User: The target is an endonuclease from Flavobacteriaceae.

Target sequence: MTQSKSSSFIIYKAENTQNGFVYVGATKKSIDDRKKDHLKKSKKGKSYAFQNAIATYGAEVFRWEQIDTAVSTNELAKKEKEYILEYNSKEQGYNSDSGGGIQKTVYQYDMLTGVLVNKYSNLTLAGALVDLNKQDLSSVCLSVNKVCKGFYWTYGCYDKFPLAKDKRRKKVAQYTLEGKLIKEFNSVAEASKYSGCNKTSIAKVCREERKTCGGCFWEYL

Starting nanobody: QVQLQESGGGLVQAGGSLRLSCAASGSISNIEYMGWYRQAPGKEREFVAAITSSGSTVYADSVKGRFTISRDNAKNTVYLQMNSLKPEDTAVYYCAVARGTFSDLPYWGQGTQVTVSS

Predicted starting complex, target first:
């Protein structure tokens, strides 16, 4: 019932009372609604370990308990991971992986303006629309750069995606061998495009791993 | 070096149509991303539409259902079919192309004026 605009997320465990094995899950729904989802999937015959356990032991042997909350999908995924480790539910339990696999809203921002262009209810839908499997798209969302196919991909919701504020976009200055400034650039990539010098070579000169590139000195600003 | 040439802009009555073209030439390889942007006087440049090399398209909400982006990969050309034009569509329209990776700098066209009169 609760698709809340001020999101409240639940982390829960389902414990098999016959053997003590645990499934750790996370949801935006109530525990009762999520329980119904698991029961439905357990009847389809193609299931993860938990759904198979429900089919094998019966739903009534499981005790369901909320164990935490989260205020964002990223916090929820992090906490799910931590609880899976705490309860050892991947190796001696019903979790198929180490967590972080809950359905998260995926946000797509235009790379050039940072404007939100789409959002997707899950990785599978987002990936299908850009010809990526969900593992590849998840890796992009978790990467530092978050860029793929001309878009930023993230689980974070922004009014406008923050462009170009990390160390890898350091400004760079080009000098003659006599030390006179030729031009300043907003990044090594820009300097490379206009000078014809390899990006790696310019960066090495800036890091003092190489003396010159293209007959010029280069410095980070 | 990549050079972009926009064409197809002009003056049109509200409800009319225009088709913009943008041809990329020069040292071109592996253009993954092609897009259209627009900028009205006194406003920030805004996203209009984009298309990937496989043909996947994305549109700003303000143009969905009215504009259609397409591309010809053999000619490195992107098109924007603009139907049901409104006065608020008046802007300078820019094309941009990129390989679509973090380290890739986009190339921008010089822009073409689209003016939609009442």
């Amino acid at each position: 019932m609760t698709q809340s605009k001020s999101s409240s997320f639940i982390i829960y465990k389902a414990e098999n009372t016959q053997n003590g094995f645990v499934y750790v899950g996370a949801t935006k729904k109530s525990i009762d609604d999520r329980k119904k989802d698991h029961l439905k999937k357990s009847k389809k015959g193609k299931s993860y370990a938990f759904q198979n356990a429900i089919a094998t032991y019966g739903a009534e042997v499981f005790r369901w308990e909320q164990i935490d909350t989260a205020v964002s999908t990223n916090e929820l995924a992090k906490k799910e991971k931590e609880y899976i480790l705490e309860y050892n539910s991947k190796e001696q339990g019903y979790n198929s992986d180490s967590g972080g696999g809950i359905q998260k809203t995926v946000y797509q921002y235009d790379m050039l303006t940072g404007v939100l262009v789409n959002k997707y209810s899950n990785l599978t839908l987002a990936g299908a629309l850009v010809d990526l499997n969900k593992q590849d798209l998840s890796s992009v969302c978790l990467s530092v750069n978050k860029v793929c196919k001309g878009f930023y991909w993230t689980y974070g919701c922004y009014d406008k995606f923050p462009l170009a504020k990390d160390k890898r976009r350091k400004k760079v200055a080009q000098y003659t061998l006599e030390g006179k400034l030729i031009k300043e650039f907003n990044s090594v990539a820009e300097a490379s495009k206009y000078s014809g010098c390899n990006k790696t070579s310019i960066a090495k000169v800036c890091r003092e791993e190489r003396k010159t590139c293209g007959g010029c000195f280069w410095e980070y600003l | 070096q990549v050079q972009l040439q926009e064409s197809g802009g002009g003056l049109v009555q509200a409800g009319g149509s225009l088709r913009l073209s943008c041809a990329a030439s020069g040292s071109i390889s592996n253009i993954e991303y092609m897009g259209w942007y627009r900028q009205a006087p006194g406003k920030e440049r805004e996203f209009v539409a984009a298309i990937t090399s496989s043909g996947s398209t994305v549109y700003a909400d303000s143009v969905k259902g009215r504009f259609t982006i397409s591309r010809d990969n053999a000619k490195n050309t992107v098109y924007l079919q603009m139907n049901s034009l409104k006065p608020e569509d008046t802007a300078v329209y820019y094309c941009a192309v990129a390989r679509g990776t973090f380290s890739d700098l986009p190339y921008w066209g010089q822009g073409t004026q689209v003016t939609v009169s009442s």

Model: Every structure and outcome here is a computed prediction rather than a laboratory measurement.

User: Numbering each chain sequentially, the first trial is D104E in the binder's CDR3. What happens?

Model: The starting design has no reliable placement on the target, so D104's contacts are unknown. Predicted binding is weaker. The mutant's placement is also uncertain, leaving the cause unclear.

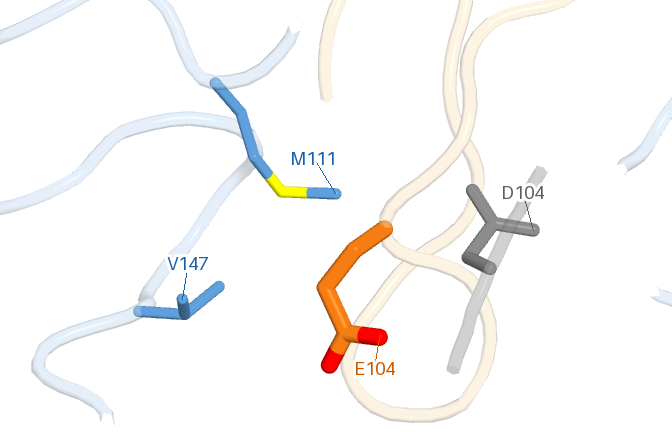
D104E near target M111 and V147, with the parent overlaid on the new pose (old side chain gray, new orange, target blue). These views use one predicted model apiece and draw its polar contacts as dashes; only those that persist from model to model count as bonds in the text.

User: What about Y33W in CDR1?

Model: Y33 has no dependable contacts either. Predicted affinity decreases, with no settled pose to explain why.

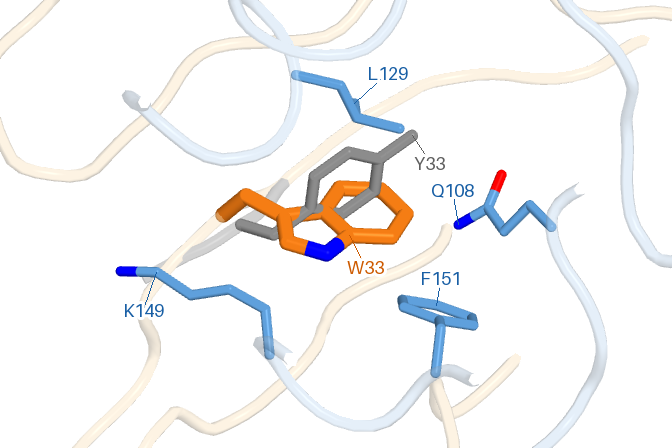
Y33W near target Q108, L129, K149 and F151, parent overlaid.

User: And Y107N in CDR3?

Model: Y107's partners are likewise unknown. The mutation is predicted to destabilize the complex. The pose stays unresolved, and the starting design remains the parent.

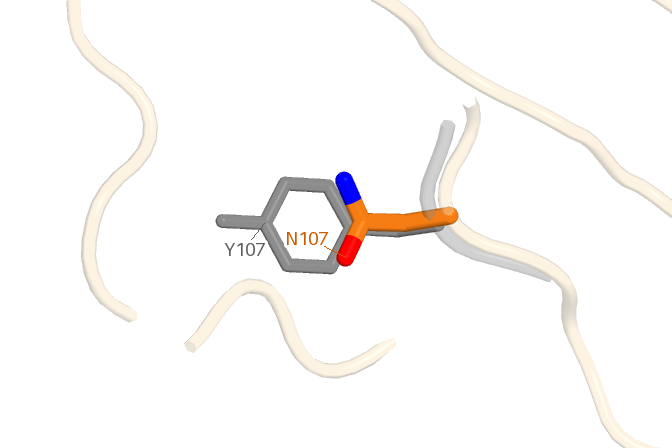
Y107N, parent overlaid, with no target residue close enough to draw.

User: What does V58W do in CDR2?

Model: V58 cannot be placed reliably. With tryptophan, predicted binding is far stronger, and this becomes the parent. In a now credible pose, W58 hydrogen-bonds to target Q108 and Y120 and rests against Q108, V117, L129 and F151. Its large ring probably anchors the binder by covering a mostly hydrophobic patch.

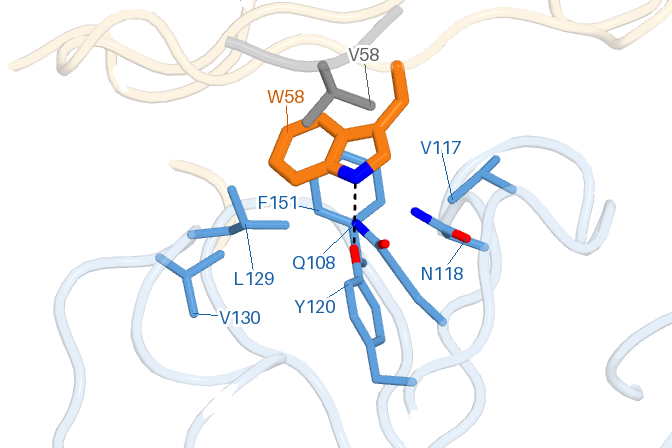
V58W among target Q108, V117, Y120, L129 and F151.

User: How does D104E fare on this parent?

Model: D104 makes no lasting target contact. Predicted affinity decreases again. E104 finds no steady partner either, so contacts do not explain the loss.

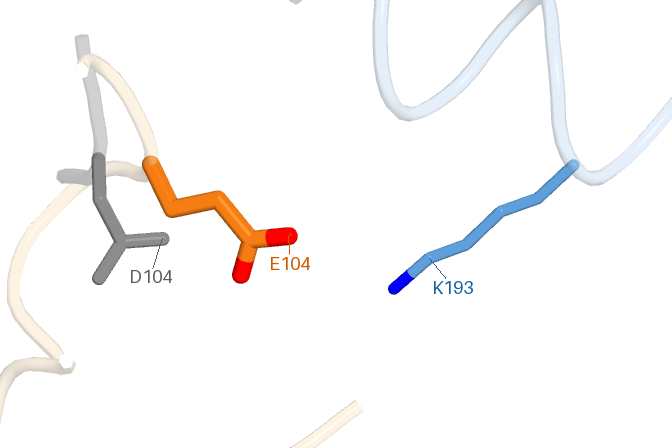
D104E near target K193, parent overlaid.

User: And A50L in CDR2?

Model: A50 sits against target F151. Leucine is predicted to destabilize the complex greatly. The binder loses its defined pose, suggesting there is too little room for a larger side chain.

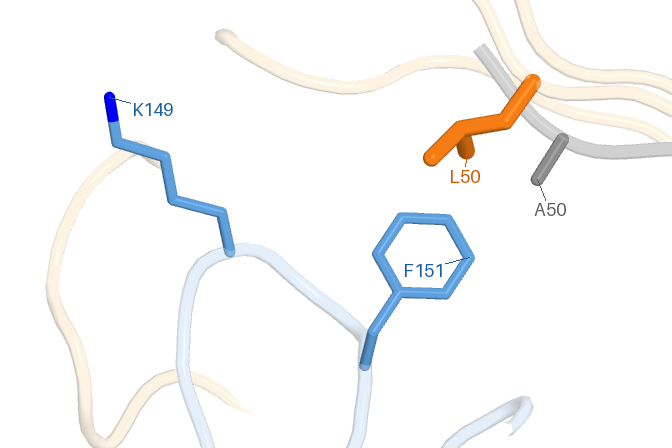
A50L beside target K149 and F151.

User: What about Y107F?

Model: Y107 has no consistent target partner. Predicted binding is about the same, so the parent stays. F107 has none either, and the hydroxyl appears dispensable.

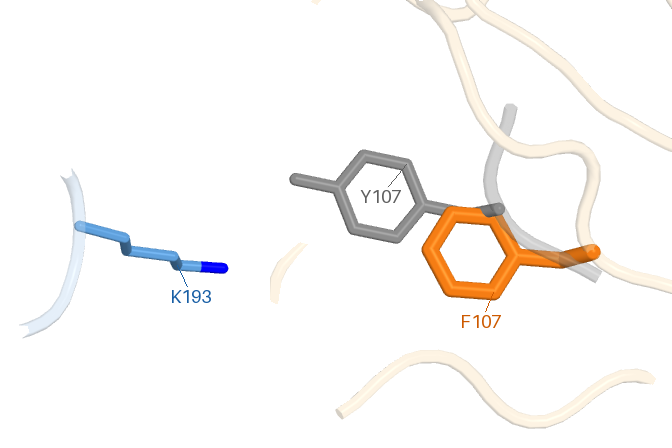
Y107F near target K193.

User: What follows from T52I in CDR2?

Model: T52 only grazes target F151. Predicted affinity increases, and the mutation is kept. I52 lies against target V130 and K149, while binder W58 gains contact with V130 and binder S56 loses its packing against target L129. Isoleucine plausibly suits the valine and the lysine's hydrocarbon stem better than polar threonine does.

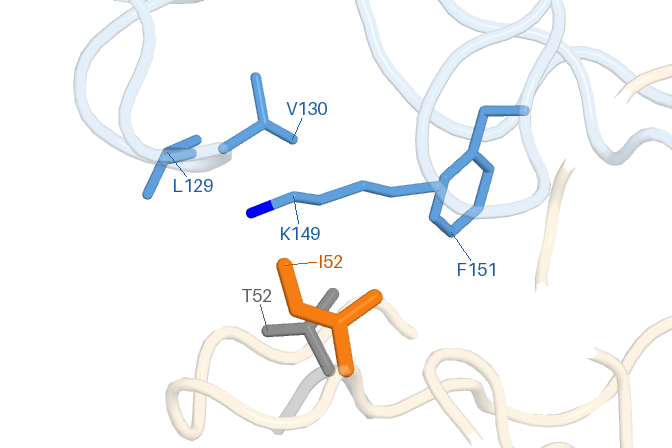
T52I among target L129, V130, K149 and F151.

User: And A96Y in CDR3?

Model: A96 lightly brushes target L112. Predicted binding is weaker. Y96 presses against L112, but binder P106 loses its contact there, so the ring may displace a neighbour rather than fill a gap.

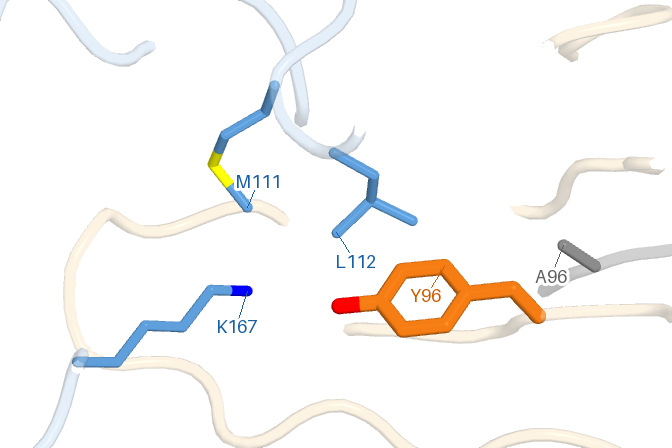
A96Y near target M111, L112 and K167.

User: What does G100K do in that loop?

Model: G100's backbone hydrogen-bonds to the backbones of target K149 and G150. The mutation is predicted to destabilize the complex. K100 keeps no steady target contact, perhaps because this pairing needs a loop shape that glycine adopts more easily.

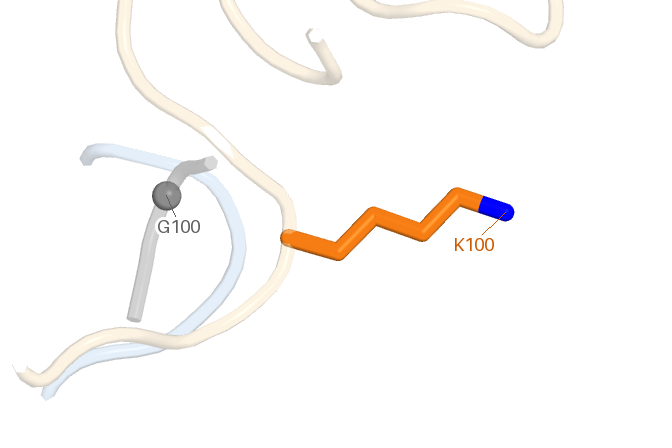
G100K, parent overlaid, with no target residue near enough to show.

User: How about nearby F102I?

Model: F102 touches target N145, V147 and A164. Predicted affinity hardly moves, and the parent stays. I102 keeps those partners and adds target Y152, suggesting that either hydrophobic side chain serves.

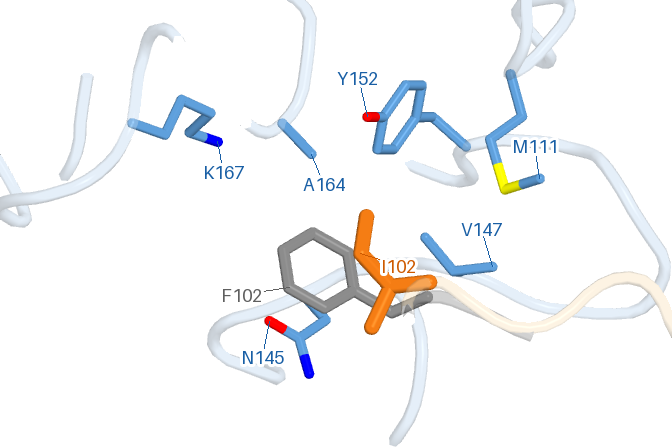
F102I among target N145, V147, Y152 and A164.

User: And E32Y in CDR1?

Model: E32 lies against target K149. Predicted binding is much weaker. Y32 still touches K149 and hydrogen-bonds to target V130's backbone, but binder I52 and F102 lose contact with target K149 and N145, respectively. Removing a negative charge beside the lysine, adding bulk, or both may outweigh the new bond.

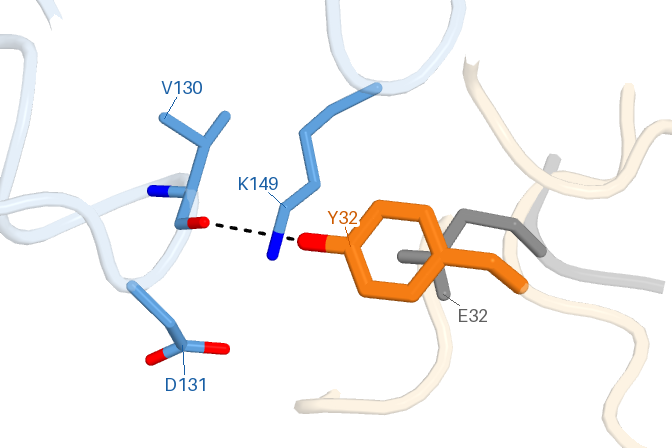
E32Y beside target V130, D131 and K149.

User: What happens with P106A in CDR3?

Model: P106 rests on target L112. Alanine is predicted to stabilize the complex and is carried forward. A106 still touches L112, but the pose shifts. Binder Y33 and T101 now pack against target K149, and T101 forms a backbone-to-backbone hydrogen bond with it. Binder G100 loses its bonds to target K149 and G150, and binder F102 leaves target N145. Lifting proline's backbone constraint may let the loop settle better around K149.

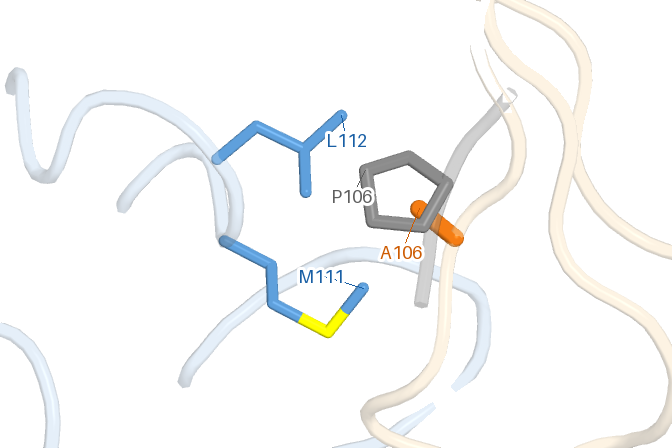
P106A beside target M111 and L112.

User: And T101V?

Model: T101 has that packing and backbone bond with target K149. Predicted binding is essentially unchanged, so threonine stays. The similarly shaped valine preserves both, implying that the hydroxyl matters little.

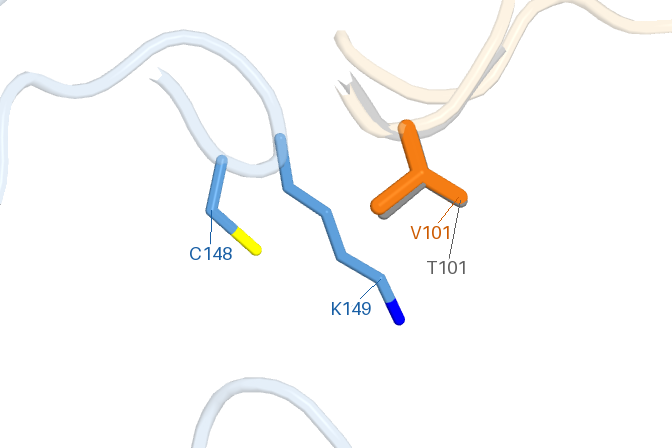
T101V beside target C148 and K149.

User: What about D104N?

Model: D104 now skims target M111 and V147. Predicted affinity stays about level, and the mutation is not kept. N104 skims these and target N145, while binder F102 gains a backbone hydrogen bond to N145. The negative charge seems unnecessary at this fringe position.

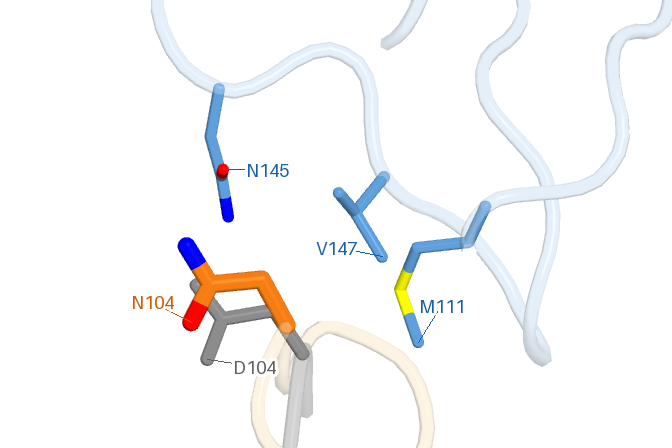
D104N near target M111, N145 and V147.

User: How does E32D fare?

Model: In this parent, E32 packs against target K149 and forms a salt bridge with it. The complex is predicted to be about as stable, so glutamate remains. D32 keeps both interactions, and binder F102 gains a backbone hydrogen bond to target N145. Charge probably matters more here than exact length.

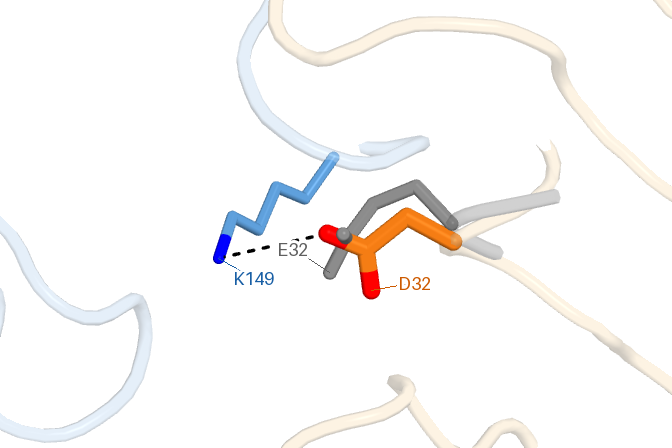
E32D beside target K149.

User: And D104Y?

Model: D104 has only its glancing contact with target M111 and V147. Predicted binding shows no real change, and the parent stays. Y104 settles against M111, but binder F102 loses target C148, so gain and loss may cancel.

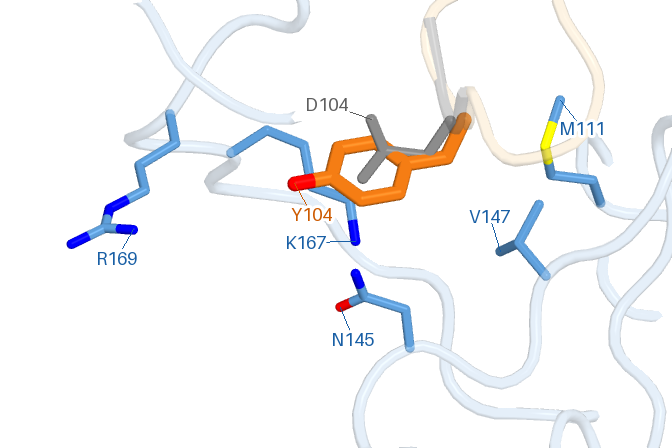
D104Y near target M111, N145 and V147, parent overlaid.

User: Which design is best overall?

Model: The one carrying V58W, T52I and P106A. Its predicted binding is far stronger than the starting design's, and its interface is modelled with confidence.

Final sequence: QVQLQESGGGLVQAGGSLRLSCAASGSISNIEYMGWYRQAPGKEREFVAAIISSGSTWYADSVKGRFTISRDNAKNTVYLQMNSLKPEDTAVYYCAVARGTFSDLAYWGQGTQVTVSS

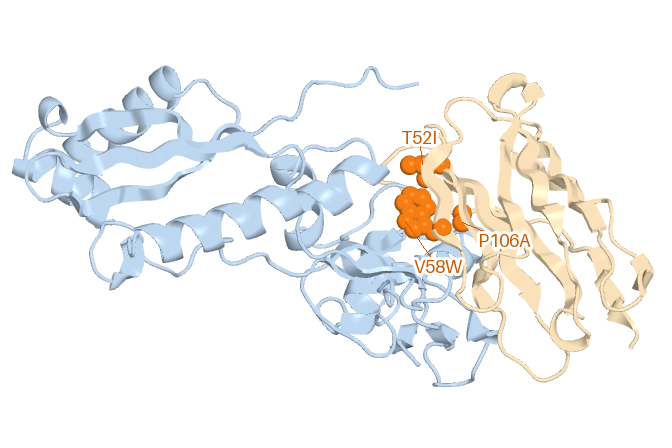
The final complex, with the target pale blue, the binder pale orange and the mutated side chains as orange spheres.

User: What does this target want from a binder?

Model: The predictions favor hydrophobic CDR2 side chains sized to their sites. Tryptophan at binder position 58 covers target V117, V130 and F151 while hydrogen-bonding to Q108 and Y120. Isoleucine at 52 meets target V130 and K149, and a small alanine at 50 fits against F151.

Around target K149, they favor an acidic residue at binder position 32 and backbone pairing from 101, where threonine or valine serves. Against target L112, alanine at binder position 106 does better than proline.

The modelled interface also has binder Y33 and Y37 hydrogen-bonding to target D110, binder S54 to target D131, and binder S56 to target L129's backbone. In the binder's framework, F47 rests on target D110 and V117, W108 rests on target L112, and E44 forms a salt bridge with target K160. Of these binder positions, only 33 is varied, so the others' preferences are unknown.

The predictions argue against leucine at binder position 50, tyrosine at 32 or 96, and lysine at 100. They also disfavor Y33W, Y107N and D104E, without a structural explanation. Extra contacts from positions 102 and 104 bring no clear gain in predicted affinity.